Mutating a minibinder against a HicB-like antitoxin

The target was the HicB-like antitoxin of toxin-antitoxin system domain-containing protein.

Target sequence: MLFPIAILPGDDQHAWGVEVPDIPGCFSAGDDLDDAIAMAREAIEGHLELLAQDQQEIPKAGKVSEHAANPAFAGCTWALIDIDITRYLGKAEKLNITLPAYLLTRIDSYVQNHPEHKSRSGFLAEAALKVLQGK

Starting sequence of the 75-residue minibinder: MSFAERQIRYMLVYLYLRYPPEERVEAIEAAFAPLSEESRRAYLARMKAVIRENYPELAQSPEAREFLEEVLEMD

All structures and binding outcomes here were predicted by computation, not measured.

1. The first mutant carried p.Leu17Gln, in helix 1, and its predicted affinity for the target improved greatly. The starting design could not be placed reliably on the target, so Leu17 had no contacts to compare. In the mutant, Gln17 lay against target His14 and hydrogen-bonded to the backbone of target Ala15. Leucine has no polar side-chain group to make such a bond, and the new amide probably helped to fix the helix in one position. This mutant became the baseline, the design on which further mutations were made and judged.

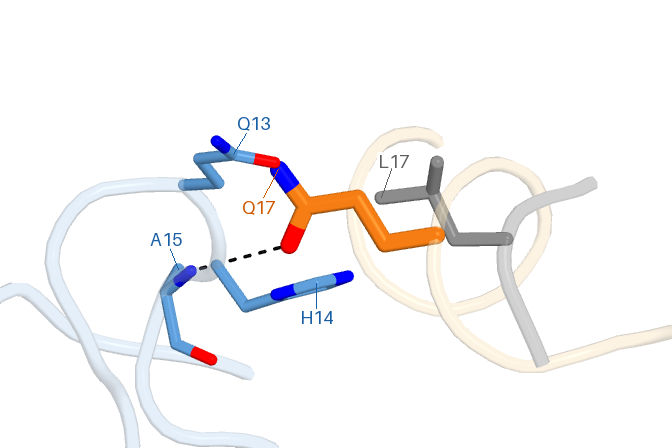
The p.Leu17Gln site, with the old side chain in gray, the new one in orange, and target Gln13, His14 and Ala15 in blue. Only one of the repeated predictions is pictured each time, with dashes for its possible hydrogen bonds; the description keeps to bonds found in a majority of the models.

2. When p.Tyr14Phe and p.Tyr19Leu were made together, modelled recognition of the target improved. In helix 1, Tyr14 had contacted target Leu8, Gly17, Val18, Glu19 and Phe27, with a hydrogen bond to Glu19, whereas Phe14 rested on target Gly17, Val18, Phe27 and Ser28. In the following loop, Tyr19 had also bonded to target Glu19 and leaned on target Phe27, which Leu19 only grazed. Both hydrogen bonds were thus dispensable, and a plain aromatic ring may have suited this largely nonpolar patch, although neither mutation could be credited alone. Both entered the baseline.

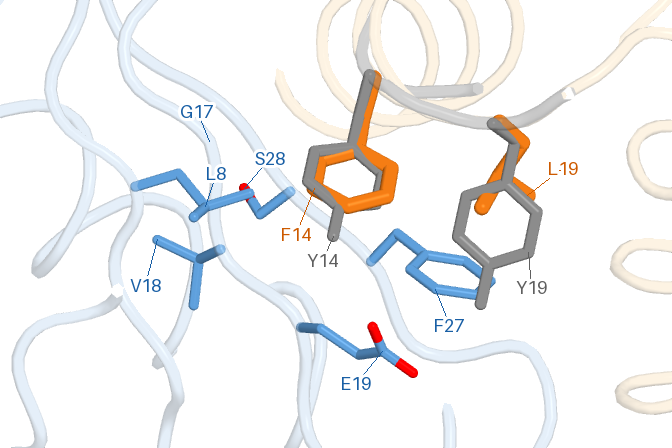
The sites of p.Tyr14Phe and p.Tyr19Leu, with target Leu8, Gly17, Val18, Glu19, Phe27 and Ser28.

3. The p.Arg18Asn mutant was predicted to be a weaker binder than the baseline. From helix 1, Arg18 had stretched along target Leu8 and His14 and hydrogen-bonded to the backbone of target Pro9 and Ala15. Asn18 kept only the Leu8 contact, presumably because it was too short to reach those backbone groups. Binder Phe14 also came to touch target Leu8, but this did not make up the difference, and Arg18 was retained.

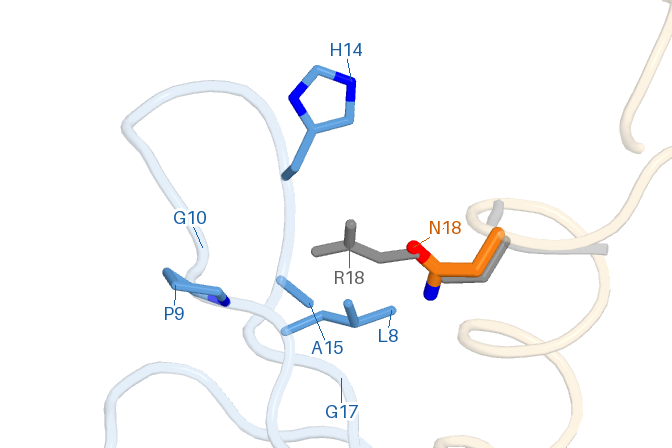
The p.Arg18Asn site, with target Leu8, Pro9, His14 and Ala15.

4. The effect of p.Phe3Leu with p.Ala27Ile was to reduce predicted binding sharply. Binder residue 3, in the N-terminal loop, lay against target Glu42 both before and after, and binder residue 27, in helix 2, stayed against target Phe27. Binder Phe14 gained a contact with target Leu8. These contacts did not explain so large a loss, nor show which mutation was responsible. Neither was kept.

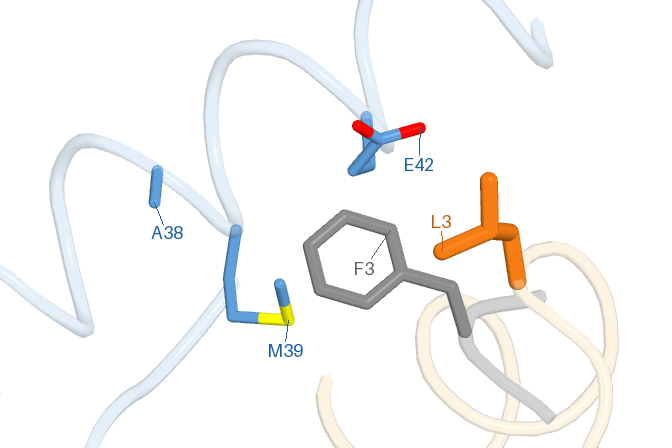
The p.Phe3Leu site, with target Ala38, Met39 and Glu42.

5. The binder carrying p.Phe14Val fell far short of the baseline in computed binding. The Phe14 ring had spanned target Gly17, Val18, Phe27 and Ser28, and with valine in its place no dependable binding arrangement emerged. Glycine leaves open a stretch of backbone on which a flat ring can lie, and the short, branched valine probably could not cover that part of the target's strands. Phe14 stayed.

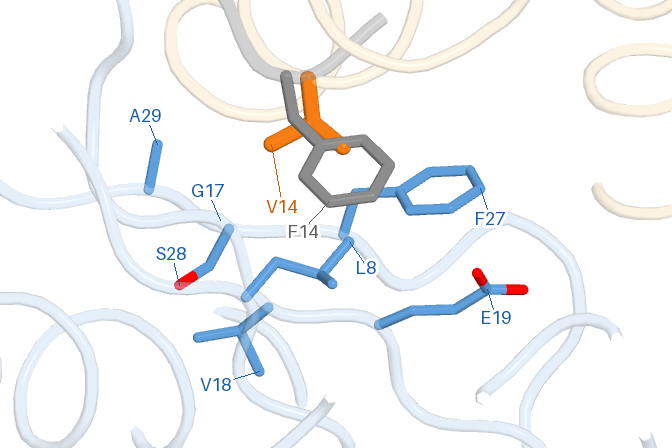
The p.Phe14Val site, with target residues including Gly17, Val18, Phe27 and Ser28.

6. The next mutant combined p.Gln17Asn and p.Leu35Tyr, and its predicted affinity worsened greatly. In the baseline, Gln17 made hydrogen bonds with target His14 and Ala15, while Leu35, in the loop between helices 2 and 3, nestled against target Leu50 and Leu51. The mutant's position on the target was too uncertain to assign contacts. A shorter amide may have fallen short of its partner, or tyrosine may have crowded the leucines, but the two effects could not be separated. Both mutations were dropped.

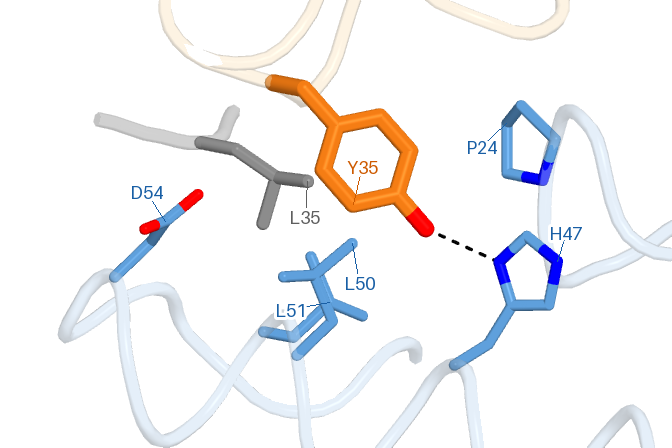
The p.Leu35Tyr site, with target Pro24, His47, Leu50, Leu51 and Asp54.

7. Once p.Leu35Val was made, modelled recognition deteriorated severely. Val35 still touched target Leu50, but it exchanged target Leu51 for the charged Asp54, a poor partner for a hydrocarbon side chain. New contacts elsewhere, from binder Val13, Leu19 and Phe32 to target Ala29, Phe27 and Leu50 respectively, did not compensate. The position appeared to need the length and shape of leucine as well as its hydrophobicity, and the baseline was unchanged.

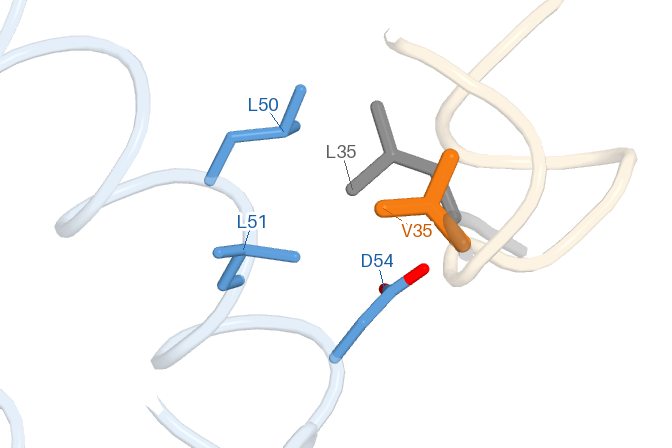
The p.Leu35Val site, with target Leu50, Leu51 and Asp54.

8. The p.Arg18Ile mutant was computed to be a far weaker binder than the baseline. Ile18 merely brushed target Leu8 and Gly17, giving up the packing that arginine had made with target His14 and its hydrogen bonds to the backbone of target Pro9 and Ala15. A short polar residue and a nonpolar one had now both lost ground here, which suggested that the site called for reach and hydrogen-bond donors together. Arg18 again remained.

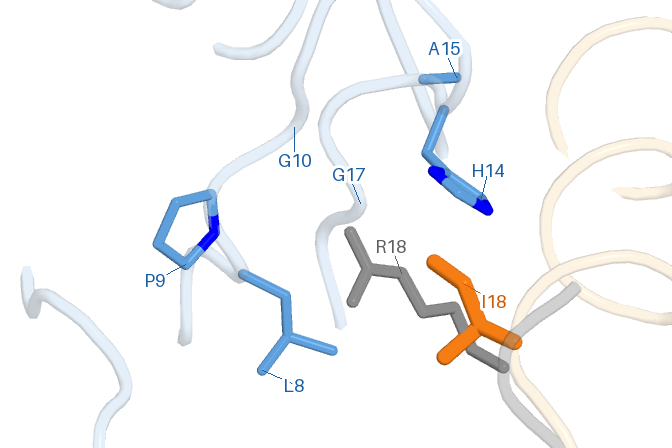
The p.Arg18Ile site, with target Leu8, Pro9, His14, Ala15 and Gly17.

9. What p.Met11Phe and p.Phe14His did together was to lower predicted binding greatly. Met11 and Phe14 sat about a turn apart in helix 1, and both had touched target Phe27. The double mutant yielded no trustworthy model of the complex. Histidine may have been too polar for the patch under binder residue 14, or a new ring at residue 11 too bulky beside it, but neither mutation was isolated. The pair was discarded.

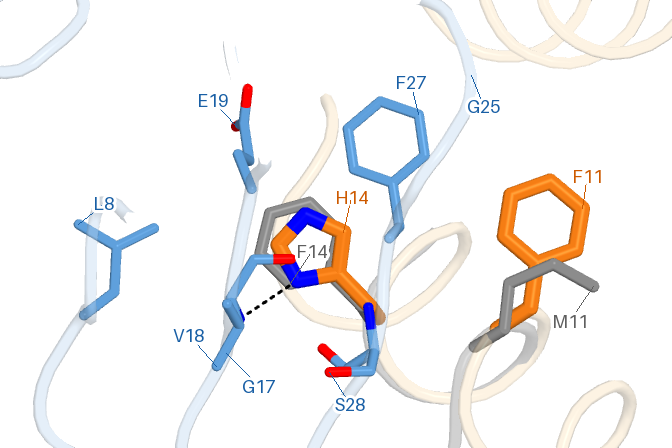
The sites of p.Met11Phe and p.Phe14His, with target residues including Gly17, Val18, Gly25, Phe27 and Ser28.

10. The binder carrying p.Ser39Lys underperformed the baseline in modelled binding. Ser39, in helix 3, had hydrogen-bonded to target Asp54. Lys39 formed a salt bridge with the same residue and also lay against target Gln53. Although this looked like a richer interaction, a surface salt bridge competes with water and restrains a flexible side chain, so the compact serine bond may have been the better bargain. Ser39 was kept.

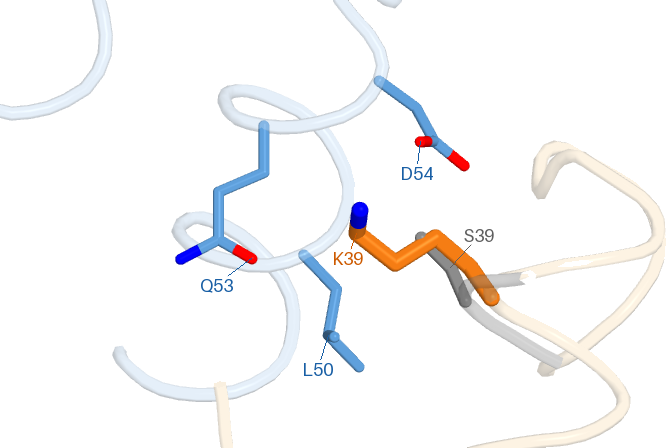
The p.Ser39Lys site, with target Leu50, Gln53 and Asp54.

11. With p.Ala31Ser, in helix 2, predicted affinity worsened. Both alanine and serine sat against target Gly25, so the contacts alone offered little explanation. The added hydroxyl found no hydrogen-bond partner on the target, and it may have been costly to strip of water at so close an approach. The baseline kept Ala31.

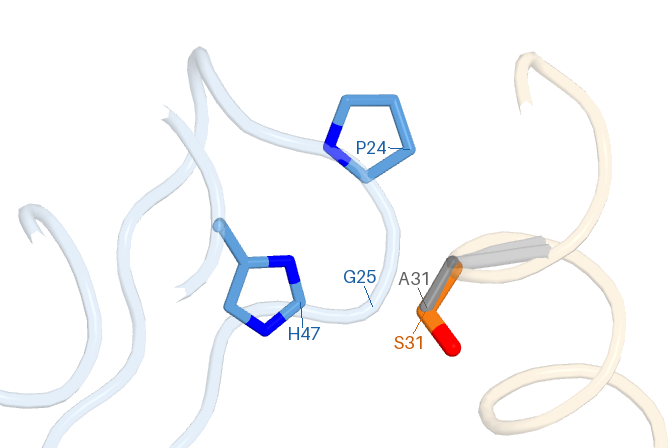
The p.Ala31Ser site, with target Pro24, Gly25 and His47.

12. When p.Ser2Pro was introduced into the N-terminal loop, modelled recognition improved. Ser2 had made no lasting contact with the target, whereas Pro2 settled on a target helix at Gly46, Glu49 and Leu50. Binder Met1 also reached target Leu50 and binder Gln7 gained a hydrogen bond to target Ser28, while binder Met11 drew back from target Phe27. The rigid, nonpolar proline ring probably both steadied the terminus and filled the space over the glycine. This mutation joined the three already in the baseline.

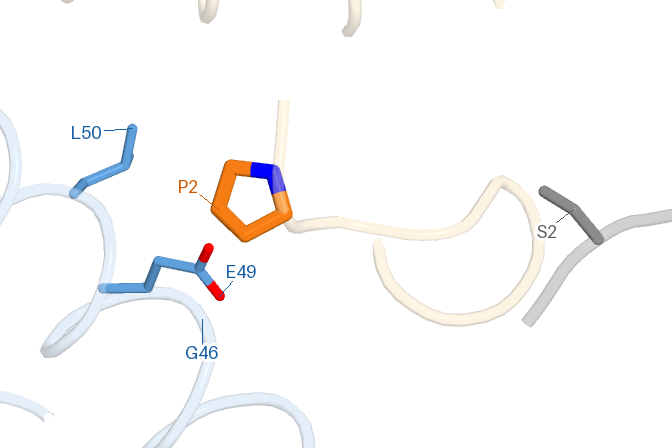
The p.Ser2Pro site, with the old binder laid onto the new pose beside target Gly46, Glu49 and Leu50.

13. The p.Arg6Asn mutant was about the same as the new baseline in predicted binding. Arg6, in helix 1, had formed a salt bridge with target Asp35 and rested on target Met39. Asn6 only skimmed that methionine, and the hydrogen bond from binder Gln7 to target Ser28 disappeared as well. These polar interactions apparently contributed little on balance. With no gain to carry forward, Arg6 stayed.

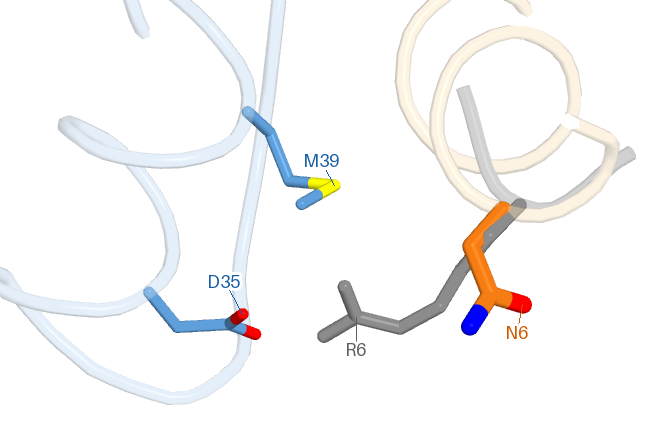
The p.Arg6Asn site, with target Asp35 and Met39.

14. The net effect of p.Met1Trp and p.Ser36Lys was to reduce computed binding. Trp1 lay on target Leu50, as Met1 had. In the loop before helix 3, Ser36 had held target Asp54 through both backbone and side-chain hydrogen bonds. Lys36 kept the backbone bond and touched the aspartate, but its side chain bonded to target Gln55 instead. This mutant alone could not show which change was costly, and neither was adopted.

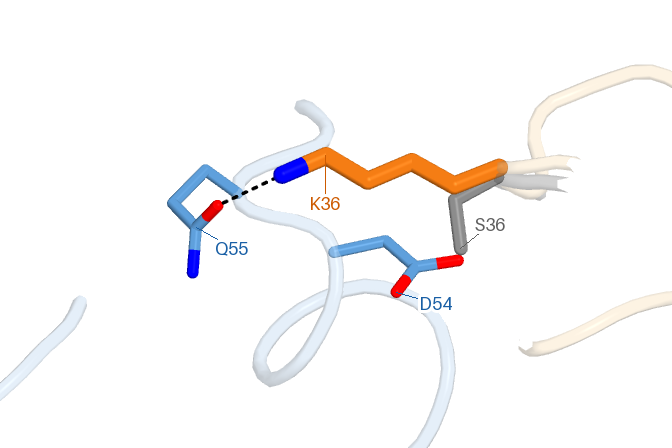
The p.Ser36Lys site, with target Asp54 and Gln55.

15. The binder carrying p.Ala27Tyr trailed the baseline in predicted binding. Ala27 had touched only target Phe27, and Tyr27 added packing and a hydrogen bond with target Glu19. Elsewhere, binder Tyr10 gained packing with target Asp31, and binder Met11 with target Phe27 and Ala43, but binder Met1 lost target Leu50 and binder Phe14 lost target Val18. The large ring may have shifted the binder enough to trade useful contacts for poorer ones. Ala27 was retained.

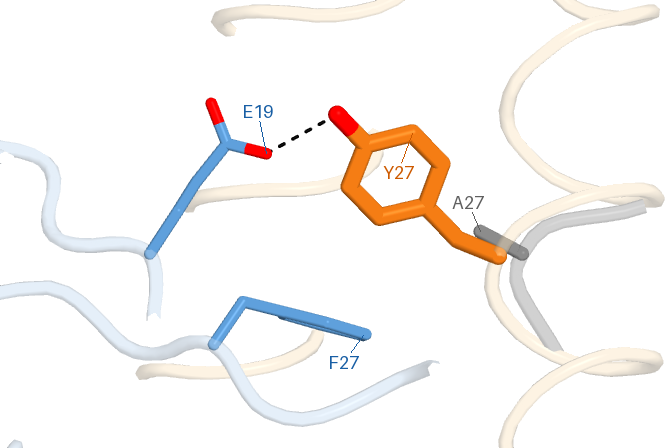
The p.Ala27Tyr site, with target Glu19 and Phe27.

16. The mutation p.Met1Trp was then made alone, and predicted affinity worsened. Either side chain contacted target Leu50, so the cause was not evident from the contacts, though flexible methionine may have fitted the leucine better than a rigid indole. Tryptophan could therefore have accounted for the loss in mutant 14, which left the effect of p.Ser36Lys unresolved. Met1 remained.

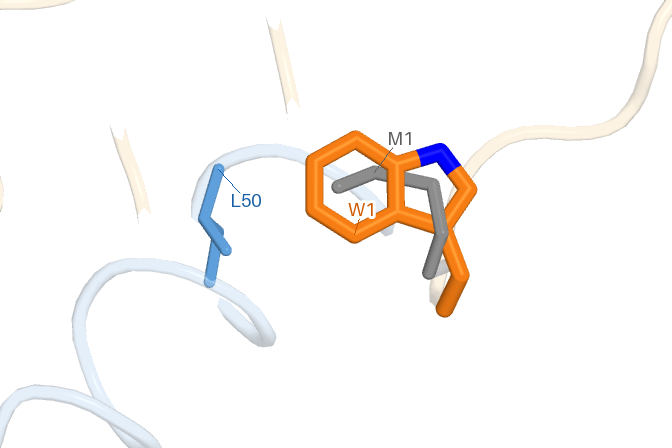
The p.Met1Trp site, with target Leu50.

17. When p.Gln7Phe was paired with p.Phe14Val, modelled recognition deteriorated severely. In helix 1 of the baseline, Gln7 bonded to target Ser28 and touched target Ala43, while Phe14 covered the neighbouring target strands. The mutant could not be positioned with any certainty. Because p.Phe14Val alone had done the same in mutant 5, it was the likely cause, and a new ring at binder position 7 did not rescue it. The baseline stood.

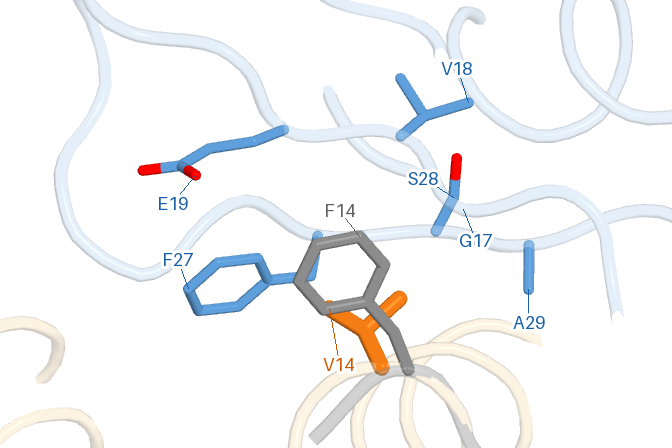
The p.Phe14Val site, with target Gly17, Val18, Glu19, Phe27, Ser28 and Ala29.

18. The p.Met11Ile mutant was expected to be a weaker binder than the baseline. By this stage Met11 made only glancing contact with target Phe27, and Ile11 did the same, so the contacts did not account for the result. One possibility was that the β-branched isoleucine sat less comfortably within helix 1. The mutation was not kept.

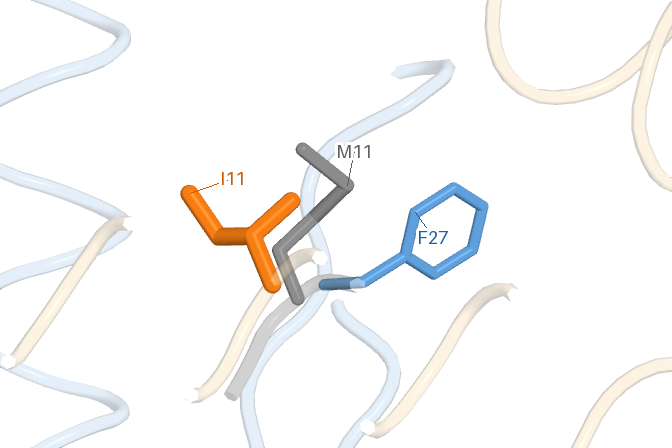
The p.Met11Ile site, with target Phe27.

19. What p.Leu35Lys did was to cut predicted binding sharply. Leu35 had pressed against target Leu50, whereas Lys35 scarcely reached target Asp54 and formed no salt bridge with it. Binder Ser36 gained packing against that aspartate, but binder Tyr43 lost its own contact with target Leu50. The charge seemed to have broken up a small hydrophobic cluster, and Leu35 was retained.

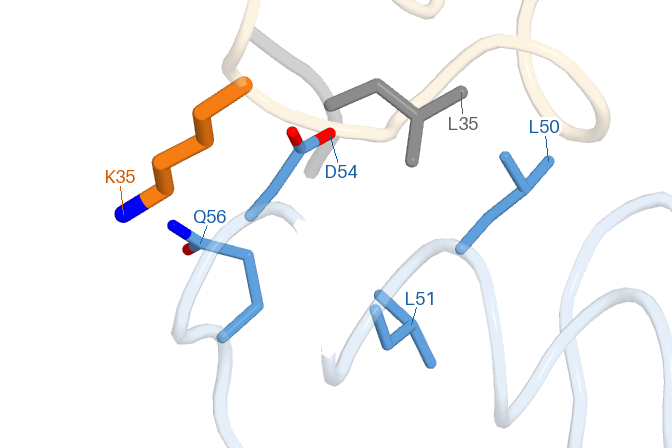
The p.Leu35Lys site, with target Leu50, Leu51, Asp54 and Gln56.

The best design overall was mutant 12, which carried p.Ser2Pro, p.Tyr14Phe, p.Leu17Gln and p.Tyr19Leu. It was predicted to bind far better than the starting design, and its interface was modelled with confidence.

Final sequence: MPFAERQIRYMLVFLYQRLPPEERVEAIEAAFAPLSEESRRAYLARMKAVIRENYPELAQSPEAREFLEEVLEMD

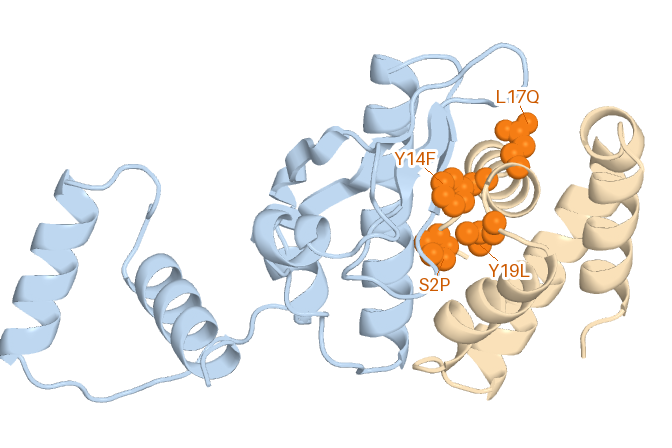
The whole final complex, with the target in pale blue, the binder in pale orange and the side chains that differ from the start as orange spheres.

The predictions favored a binder that held both the target's strands and its helix around Leu50. On the strands, they favored phenylalanine at binder position 14, lying across target Gly17, Val18, Phe27 and Ser28. Beside it they favored long polar side chains, Gln17 and Arg18, able to hydrogen-bond to the target's loop backbone at Ala15 and, for the arginine, Pro9. On the target helix, they favored leucine at binder position 35, proline at position 2 and methionine over tryptophan at position 1, with binder Phe3 and Tyr43 completing the nonpolar cluster. Small residues were preferred at binder Ala27, Ala31 and Ser39, facing target Phe27, Gly25 and Asp54 respectively, whereas position 6 tolerated the loss of its salt bridge.

The changes to avoid, on these predictions, were replacing the ring at binder position 14 with a small branched residue, shortening Arg18, and putting a shorter or charged side chain at position 35. Enlarging a small residue to gain a polar contact was also disfavored, since neither a tyrosine reaching target Glu19 nor a lysine pairing with target Asp54 matched the residue it replaced.